Editing a minibinder against a Clostridium response regulator

The target was a response regulator from Clostridium, possibly a single domain of the full protein. Its binding site centred on a helix carrying Lys11, Phe12, Glu13, Tyr15, Ile16, Asp19 and Leu20. Beside that helix lay two target loops, one with Asp9 and Ser10 and the other with Pro100 and Val101.

Hmm-free sequences follow.

Target sequence: MKKILVINDSKFESYILKDLLTQLGYEVKITNEYSAIYEINNYSPDVVIANLIMKEISGDLLIKKIKDMKKDTKCLLSSCNDLNIEDYRYNKVDGIIKTPVNLEGLSAMLKSFSTVNNKERFSFCPFCGGKIGEQLYAFCPYCGSRLKDENKYKIGL

Starting binder, 64 residues: MRRLSPAERAALREQMRELLENGGSGRFPLANFRDPENVMRIVAQYPELALSVFDRLLAEAAAQ

Backbone model:
Amino acid sequence: MKKILVINDSKFESYILKDLLTQLGYEVKITNEYSAIYEINNYSPDVVIANLIMKEISGDLLIKKIKDMKKDTKCLLSSCNDLNIEDYRYNKVDGIIKTPVNLEGLSAMLKSFSTVNNKERFSFCPFCGGKIGEQLYAFCPYCGSRLKDENKYKIGL
Amino acid sequence: MRRLSPAERAALREQMRELLENGGSGRFPLANFRDPENVMRIVAQYPELALSVFDRLLAEAAAQ
């Protein structure tokens, strides 16, 4: 189960989003912009959802700070306005959430991160050179060699 | 989730607007209700959830 940290200076909006995410099966903690960095270190969330407009620091700037500390953490920027993700490339924002959220859209976006986070797949077998593509195999279908835990360093892709 | 009638939704909206105005008096952290229009958009989409969350926030405020 993925852990989600919701960062918003509105308790009302935070509880709404927490309840919706909990309905989707996630473990969720809420915080404000003051405590966000502390919670990143203590809670170690897999996903952060930070609201753009907050009193002390904007969500895009906070995401940049988080990404500088935890490059693998997925960071979503939420807003009631239509945002263009290309405007936040420097901040390394991974996705935009328009609020009020659509449950189906939110679920689809969060699930897409699980697929992307599985980056340890092999493109070619390091033992026989057979093309594996994007399929996830524990053993090479061509030569039978174990591909997962023992061979991670041998894939220089 | 039960859908509210238009009259129930309007009454809910007025109750929440009144709460937002009282929260602006400093009894809540201002950030809890910083954007009343966004609160009302959430109420329109998730009225029963919004009521549940408001009840929790009111209970938290009364306990302080």

Every structure and every change in binding described here was computed rather than measured. The starting binder met the site mainly through its third and fourth helices and the stretch around its Asn32 and Arg34. Each variant was made from the best design so far, called the reference, and compared with it.

The predicted verdict on A50L+L57Y was greatly reduced binding. In the binder's fourth helix, Ala50 had rested against the target's Phe12, while Leu57 lay across Lys11, Phe12 and Tyr15. With both side chains enlarged, the binder could not be placed reliably on the target. Crowding around Phe12 was a plausible cause, although neither edit could be blamed individually. The starting design remained the reference.

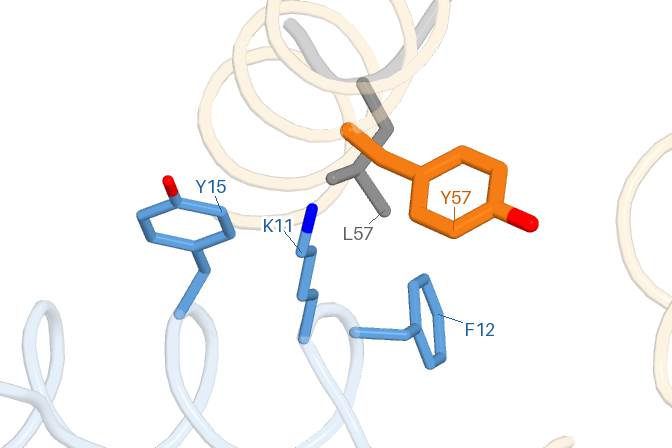
L57Y beside target Lys11, Phe12 and Tyr15, with the old side chain in gray, the new one in orange and target residues in blue. Each close-up shows one of several predicted models, with close polar atoms joined by dashes; the text goes by what most predictions agree on, which may be fewer bonds.

Set against the reference, N38L+L58V came out better in the prediction. Asn38, in the binder's third helix, had formed a hydrogen bond with the target's Glu13. Leucine gave that up and nestled against target Glu13, Cys80, Thr99 and Pro100. Binder position 58 made no lasting contact before or after, and binder Met16 lost its touch on target Phe12. Broader nonpolar packing at position 38 may have outweighed the lost hydrogen bond, but the edits were not tested separately. Both were carried forward.

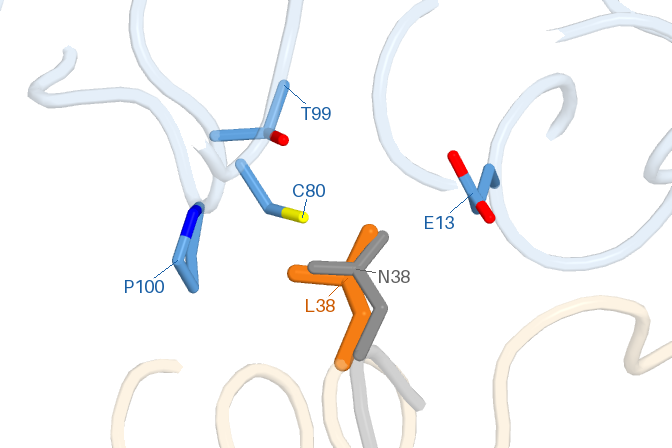
N38L with target Glu13, Cys80, Thr99 and Pro100.

According to the prediction, the R34E+L57F variant bound the target far worse than the reference. From a binder loop, Arg34 had formed salt bridges with target Asp9 and Glu13 and a hydrogen bond to the backbone of target Ile53. Glutamate would bring a negative charge to those acidic side chains, while phenylalanine at position 57 would add bulk against the target helix. Either could have done harm, but there was no trustworthy model of the complex to inspect. Neither edit was kept.

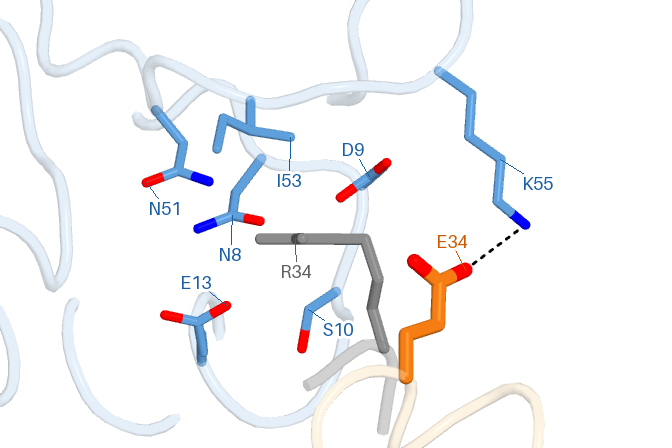
R34E among target residues including Asp9, Glu13, Ile53 and Lys55.

The A50R variant was predicted to engage the target much less strongly than the reference did. This single edit replaced the small methyl group facing target Phe12 with a long, charged side chain, and no convincing bound arrangement emerged. The likely lesson, consistent with the earlier variant containing leucine here, was that position 50 had little room to spare. Alanine stayed.

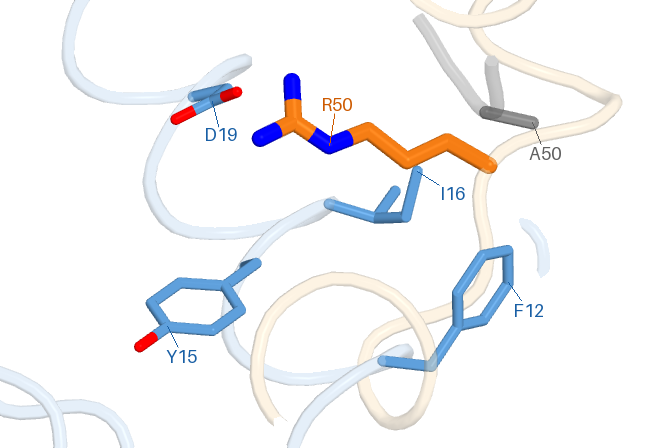
A50R laid onto the earlier design's pose, with target Phe12, Tyr15, Ile16 and Asp19.

For P29M+L30K+N32M, the computed verdict was reduced binding. All three positions sat in the binder's second helix, where 29 and 30 had no persistent contact with the target in either form. Asn32 had used its backbone to hydrogen-bond with target Ser10 and Phe12, and had also leaned on Lys11. Methionine preserved the backbone bonds but lost the Lys11 packing. That loss may have mattered, though the other edits could also have contributed. The variant was set aside.

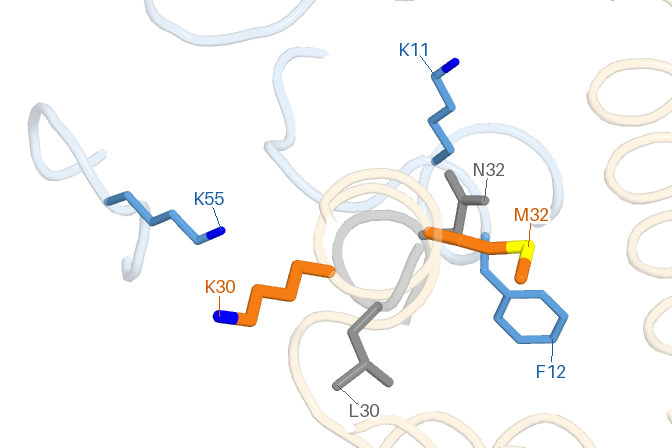
N32M and L30K with target Lys11, Phe12 and Lys55.

Compared with the reference, N32M+Y46Q was predicted to be worse. Met32 again lost the packing against target Lys11. Tyr46, in the loop between the binder's third and fourth helices, had both touched target Leu20 and hydrogen-bonded to the backbone of Val101; glutamine managed only the hydrogen bond. Nearby, binder Gln45 lost its own bond to Val101 and binder Leu38 parted from target Cys80, although Met16 regained contact with target Phe12. With losses around both edits, the cause stayed ambiguous, and neither was retained.

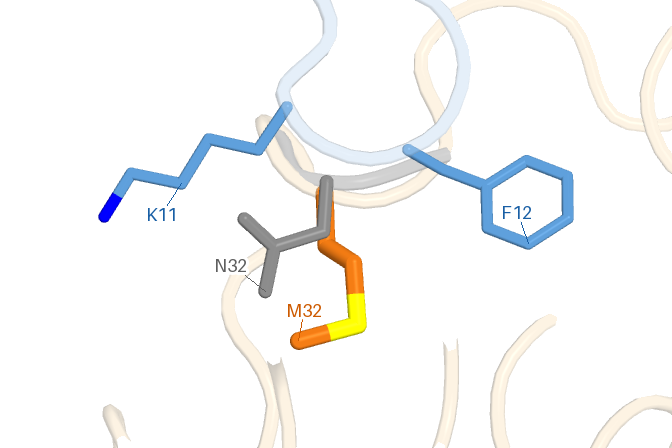
N32M next to target Lys11 and Phe12.

The prediction had E18R+A44D+D55E binding the target better than the reference. These positions lay in the binder's first, third and fourth helices, and none held a steady contact with the target before or after. The contacts therefore did not explain the gain. An effect on the binder's own helices or charge distribution was possible, and all three edits passed into the new reference.

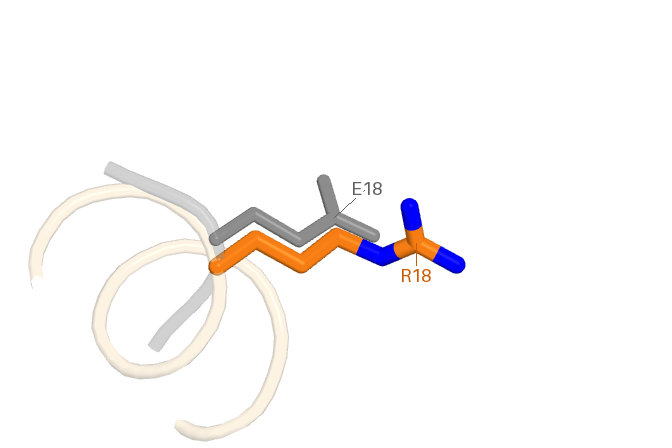
E18R, with no target residue near enough to be drawn.

As modelled, the N32S+R41Y variant engaged the target far less strongly than the reference did. Serine shortened the side chain that had rested on target Lys11, and tyrosine put a rigid ring where the flexible Arg41 of the third helix had lain against target Pro100. The binder no longer had a dependable position on the target, so the damage could not be traced to either change. Both were dropped.

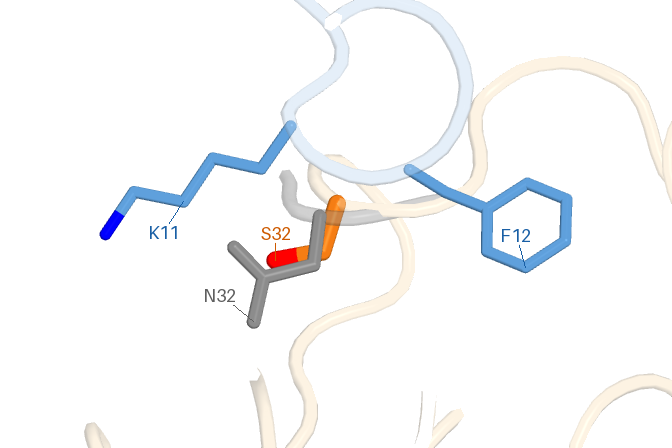
N32S with target Lys11 and Phe12.

The verdict on I42V+Y46R was a large fall in predicted binding. In the third helix, Val42 reached the same target residues as isoleucine had, Phe12, Ile16 and Pro100, but with one carbon fewer to fill the space. Arg46 still touched target Leu20, yet both it and binder Gln45 lost their hydrogen bonds to the Val101 backbone. Binder Leu38 also left target Cys80, and binder Asp35 came close to the similarly charged target Glu13. Looser packing and a weaker hold on the target loop may both have contributed. The reference stood.

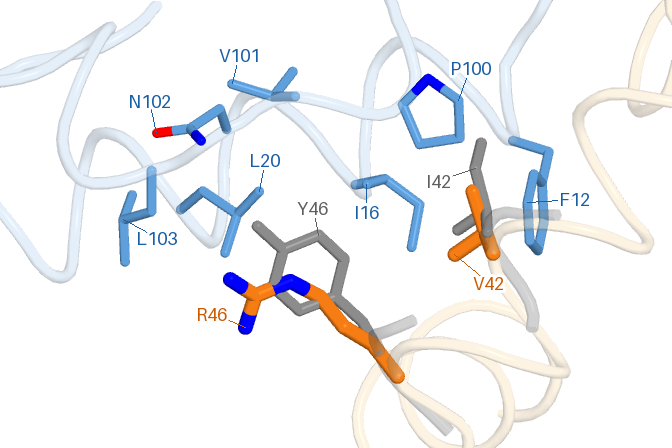
I42V and Y46R with target residues including Phe12, Ile16, Leu20, Pro100 and Val101.

P29M alone, weighed against the reference, was computed to be better. Neither proline nor methionine at this second-helix position made a sustained contact with the target, so the interface offered no explanation. Proline restricts the backbone and lacks an amide hydrogen, and replacing it may have helped this helix settle. The result also suggested that the earlier loss with P29M+L30K+N32M came from the other edits. Met29 was carried forward.

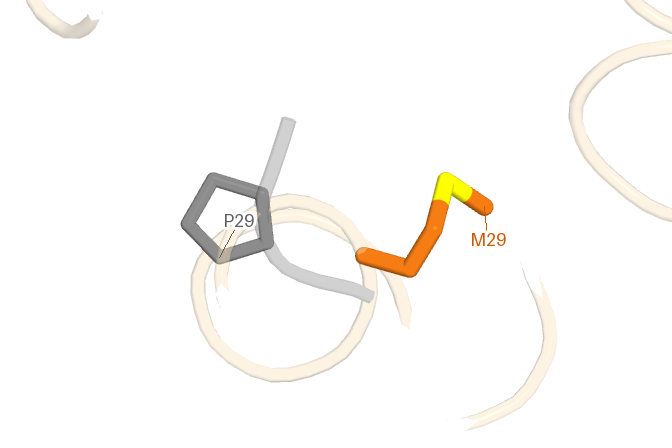
P29M, with no target residue close enough to appear.

According to the prediction, N32M+D35N+E37A bound less well than the reference. Met32 kept the backbone hydrogen bonds but not the packing on target Lys11. Binder loop position 35 only grazed target Glu13 and Cys80, whether as aspartate or asparagine, and position 37 in the third helix had no regular partner on the target. Removing negative charge might have seemed helpful near an acidic patch, but any benefit did not carry this combination, which was discarded.

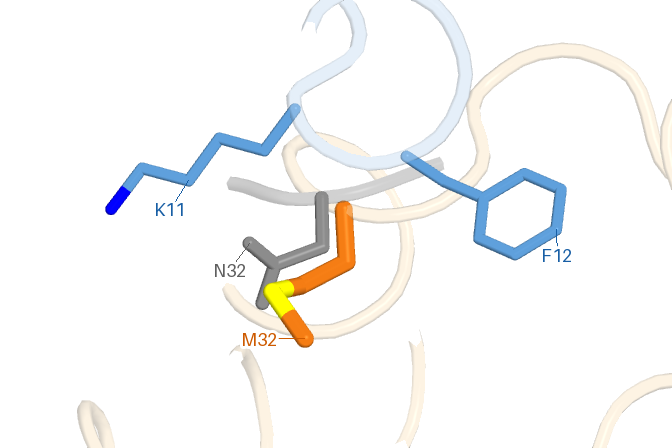
N32M alongside target Lys11 and Phe12.

The N32M+D35N+Y46Q variant was expected to engage the target less strongly than the reference did. This time Met32 did pack on target Lys11, and both it and binder Ala31 gained backbone hydrogen bonds to that residue. Asn35 stayed at the fringe. However, Gln46 lacked tyrosine's contact with target Leu20, binder Gln45 traded its bond to Val101 for packing on Pro100, and binder Ala50 lost touch with target Phe12. The new bonds apparently did not make up for the losses, and the edits were not kept.

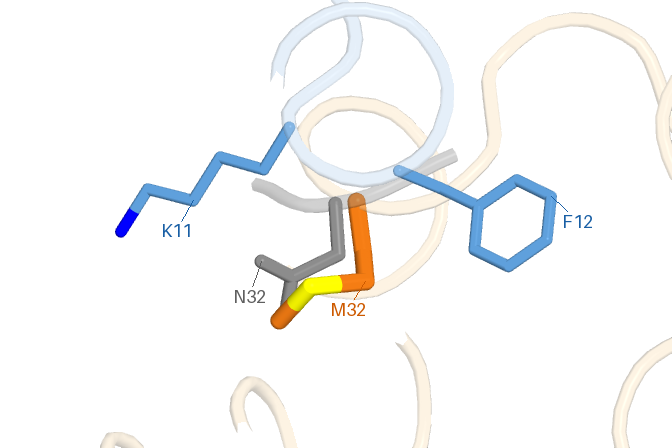
N32M shown with target Lys11 and Phe12.

The modelled verdict on R34L+R41A+E60L was sharply reduced binding. The edits removed the binder side chains that had formed a salt bridge with target Asp9, covered Pro100 and hydrogen-bonded to Tyr15, respectively. Leucine could replace neither polar interaction, and alanine had little reach. No reliable complex was obtained, which left each edit's share unknown, and the reference was unchanged.

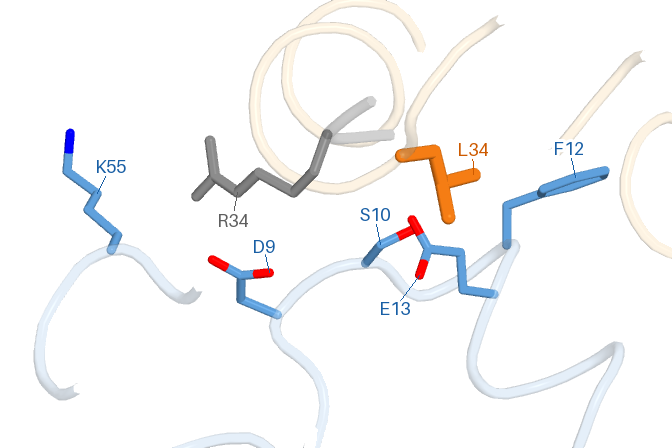
R34L laid onto the earlier design's pose, with target Asp9, Ser10, Phe12, Glu13 and Lys55.

Against the reference, Y46Q by itself came out worse in the prediction. Glutamine kept the hydrogen bond to the target's Val101 backbone but lost Leu20. Binder Gln45 also let go of Val101, and Leu38 of target Cys80. Fresh contacts appeared, from binder Ala31 and Glu60 to target Lys11 and from Gln45 to Pro100, but seemingly did not compensate. Together with the arginine variant, this suggested that tyrosine suited the spot by supplying packing and a hydrogen bond at once. Tyr46 was retained.

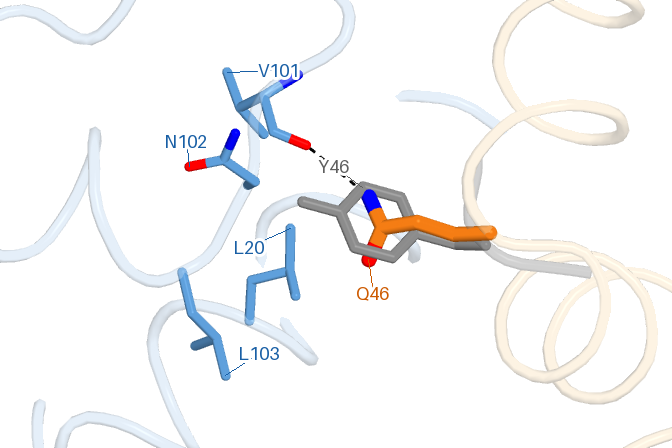
Y46Q with target Leu20, Val101, Asn102 and Leu103.

By the prediction, A31I+L49P+L57V bound far worse than the reference. In the fourth helix, Leu49 had covered target Ile16, Asp19 and Leu20, whereas proline merely brushed Ile16 and may also have distorted the helix. Val57 kept target Lys11 and Tyr15 but fell short of Phe12. In the second helix, Ile31 gained a backbone hydrogen bond to Lys11, amid mixed gains and losses for its neighbours. Thinner hydrophobic coverage was a reasonable explanation, though no edit was isolated. All three were rejected.

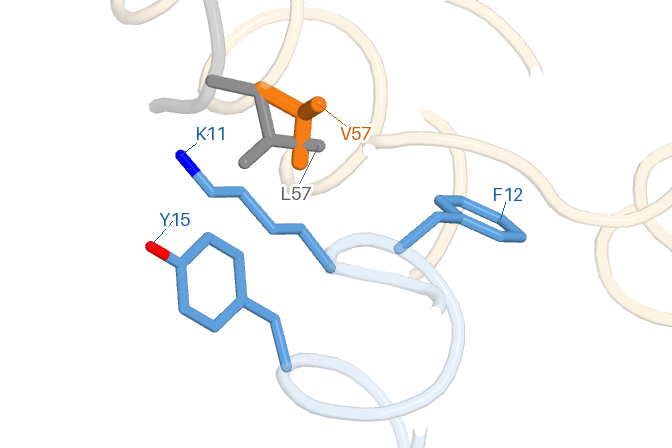
L57V with target Lys11, Phe12 and Tyr15.

The N32M variant engaged the target less strongly than the reference did, as computed. Its backbone bonds to target Ser10 and Phe12 survived, the packing on Lys11 disappeared, and binder Arg34 picked up a contact with target Lys55. Methionine was thus unfavorable on its own. Compact, polar asparagine probably fitted the start of the target helix better, although Lys11 packing may not have been the whole story, since one methionine variant had kept it and still fared worse. Asn32 stayed.

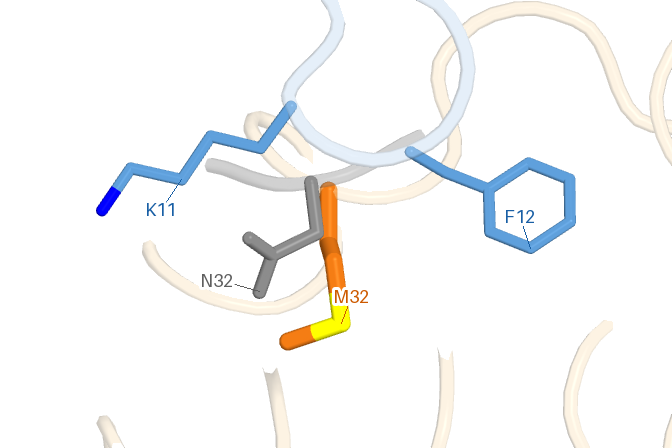
N32M near target Lys11 and Phe12.

The best design overall carried E18R+P29M+N38L+A44D+D55E+L58V. It was predicted to bind far better than the starting design, and its interface was modelled with confidence.

Final sequence: MRRLSPAERAALREQMRRLLENGGSGRFMLANFRDPELVMRIVDQYPELALSVFERLVAEAAAQ

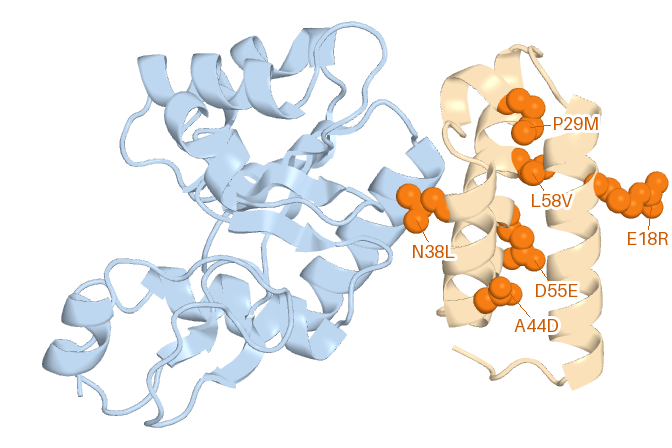
The whole final complex, with the target in pale blue, the binder in pale orange and side chains that differ from the start as orange spheres.

For this target, the predictions favored a close hydrophobic fit around Phe12 and its helix, supplied by binder Phe33, Val39, Ile42, Leu49, Ala50, Val53 and Leu57, with position 50 kept small. Toward the target's Pro100 loop, they favored tyrosine at binder position 46 and, as part of a paired edit, leucine at 38, supported by Arg41 and Gln45. Polar binder residues lined the edge: asparagine at 32 by the start of the target helix, Arg34 facing Asp9, Arg56 facing Asp19 and Glu60 facing Tyr15. Some gains, including methionine at 29, came from outside the contact surface.

The clearest things to avoid, each predicted to weaken binding by itself, were arginine at binder position 50, glutamine at 46 and methionine at 32. Combined edits also argued, less directly, against removing Arg34 or Arg41, shrinking Ile42, putting proline at 49 or changing the size of Leu57.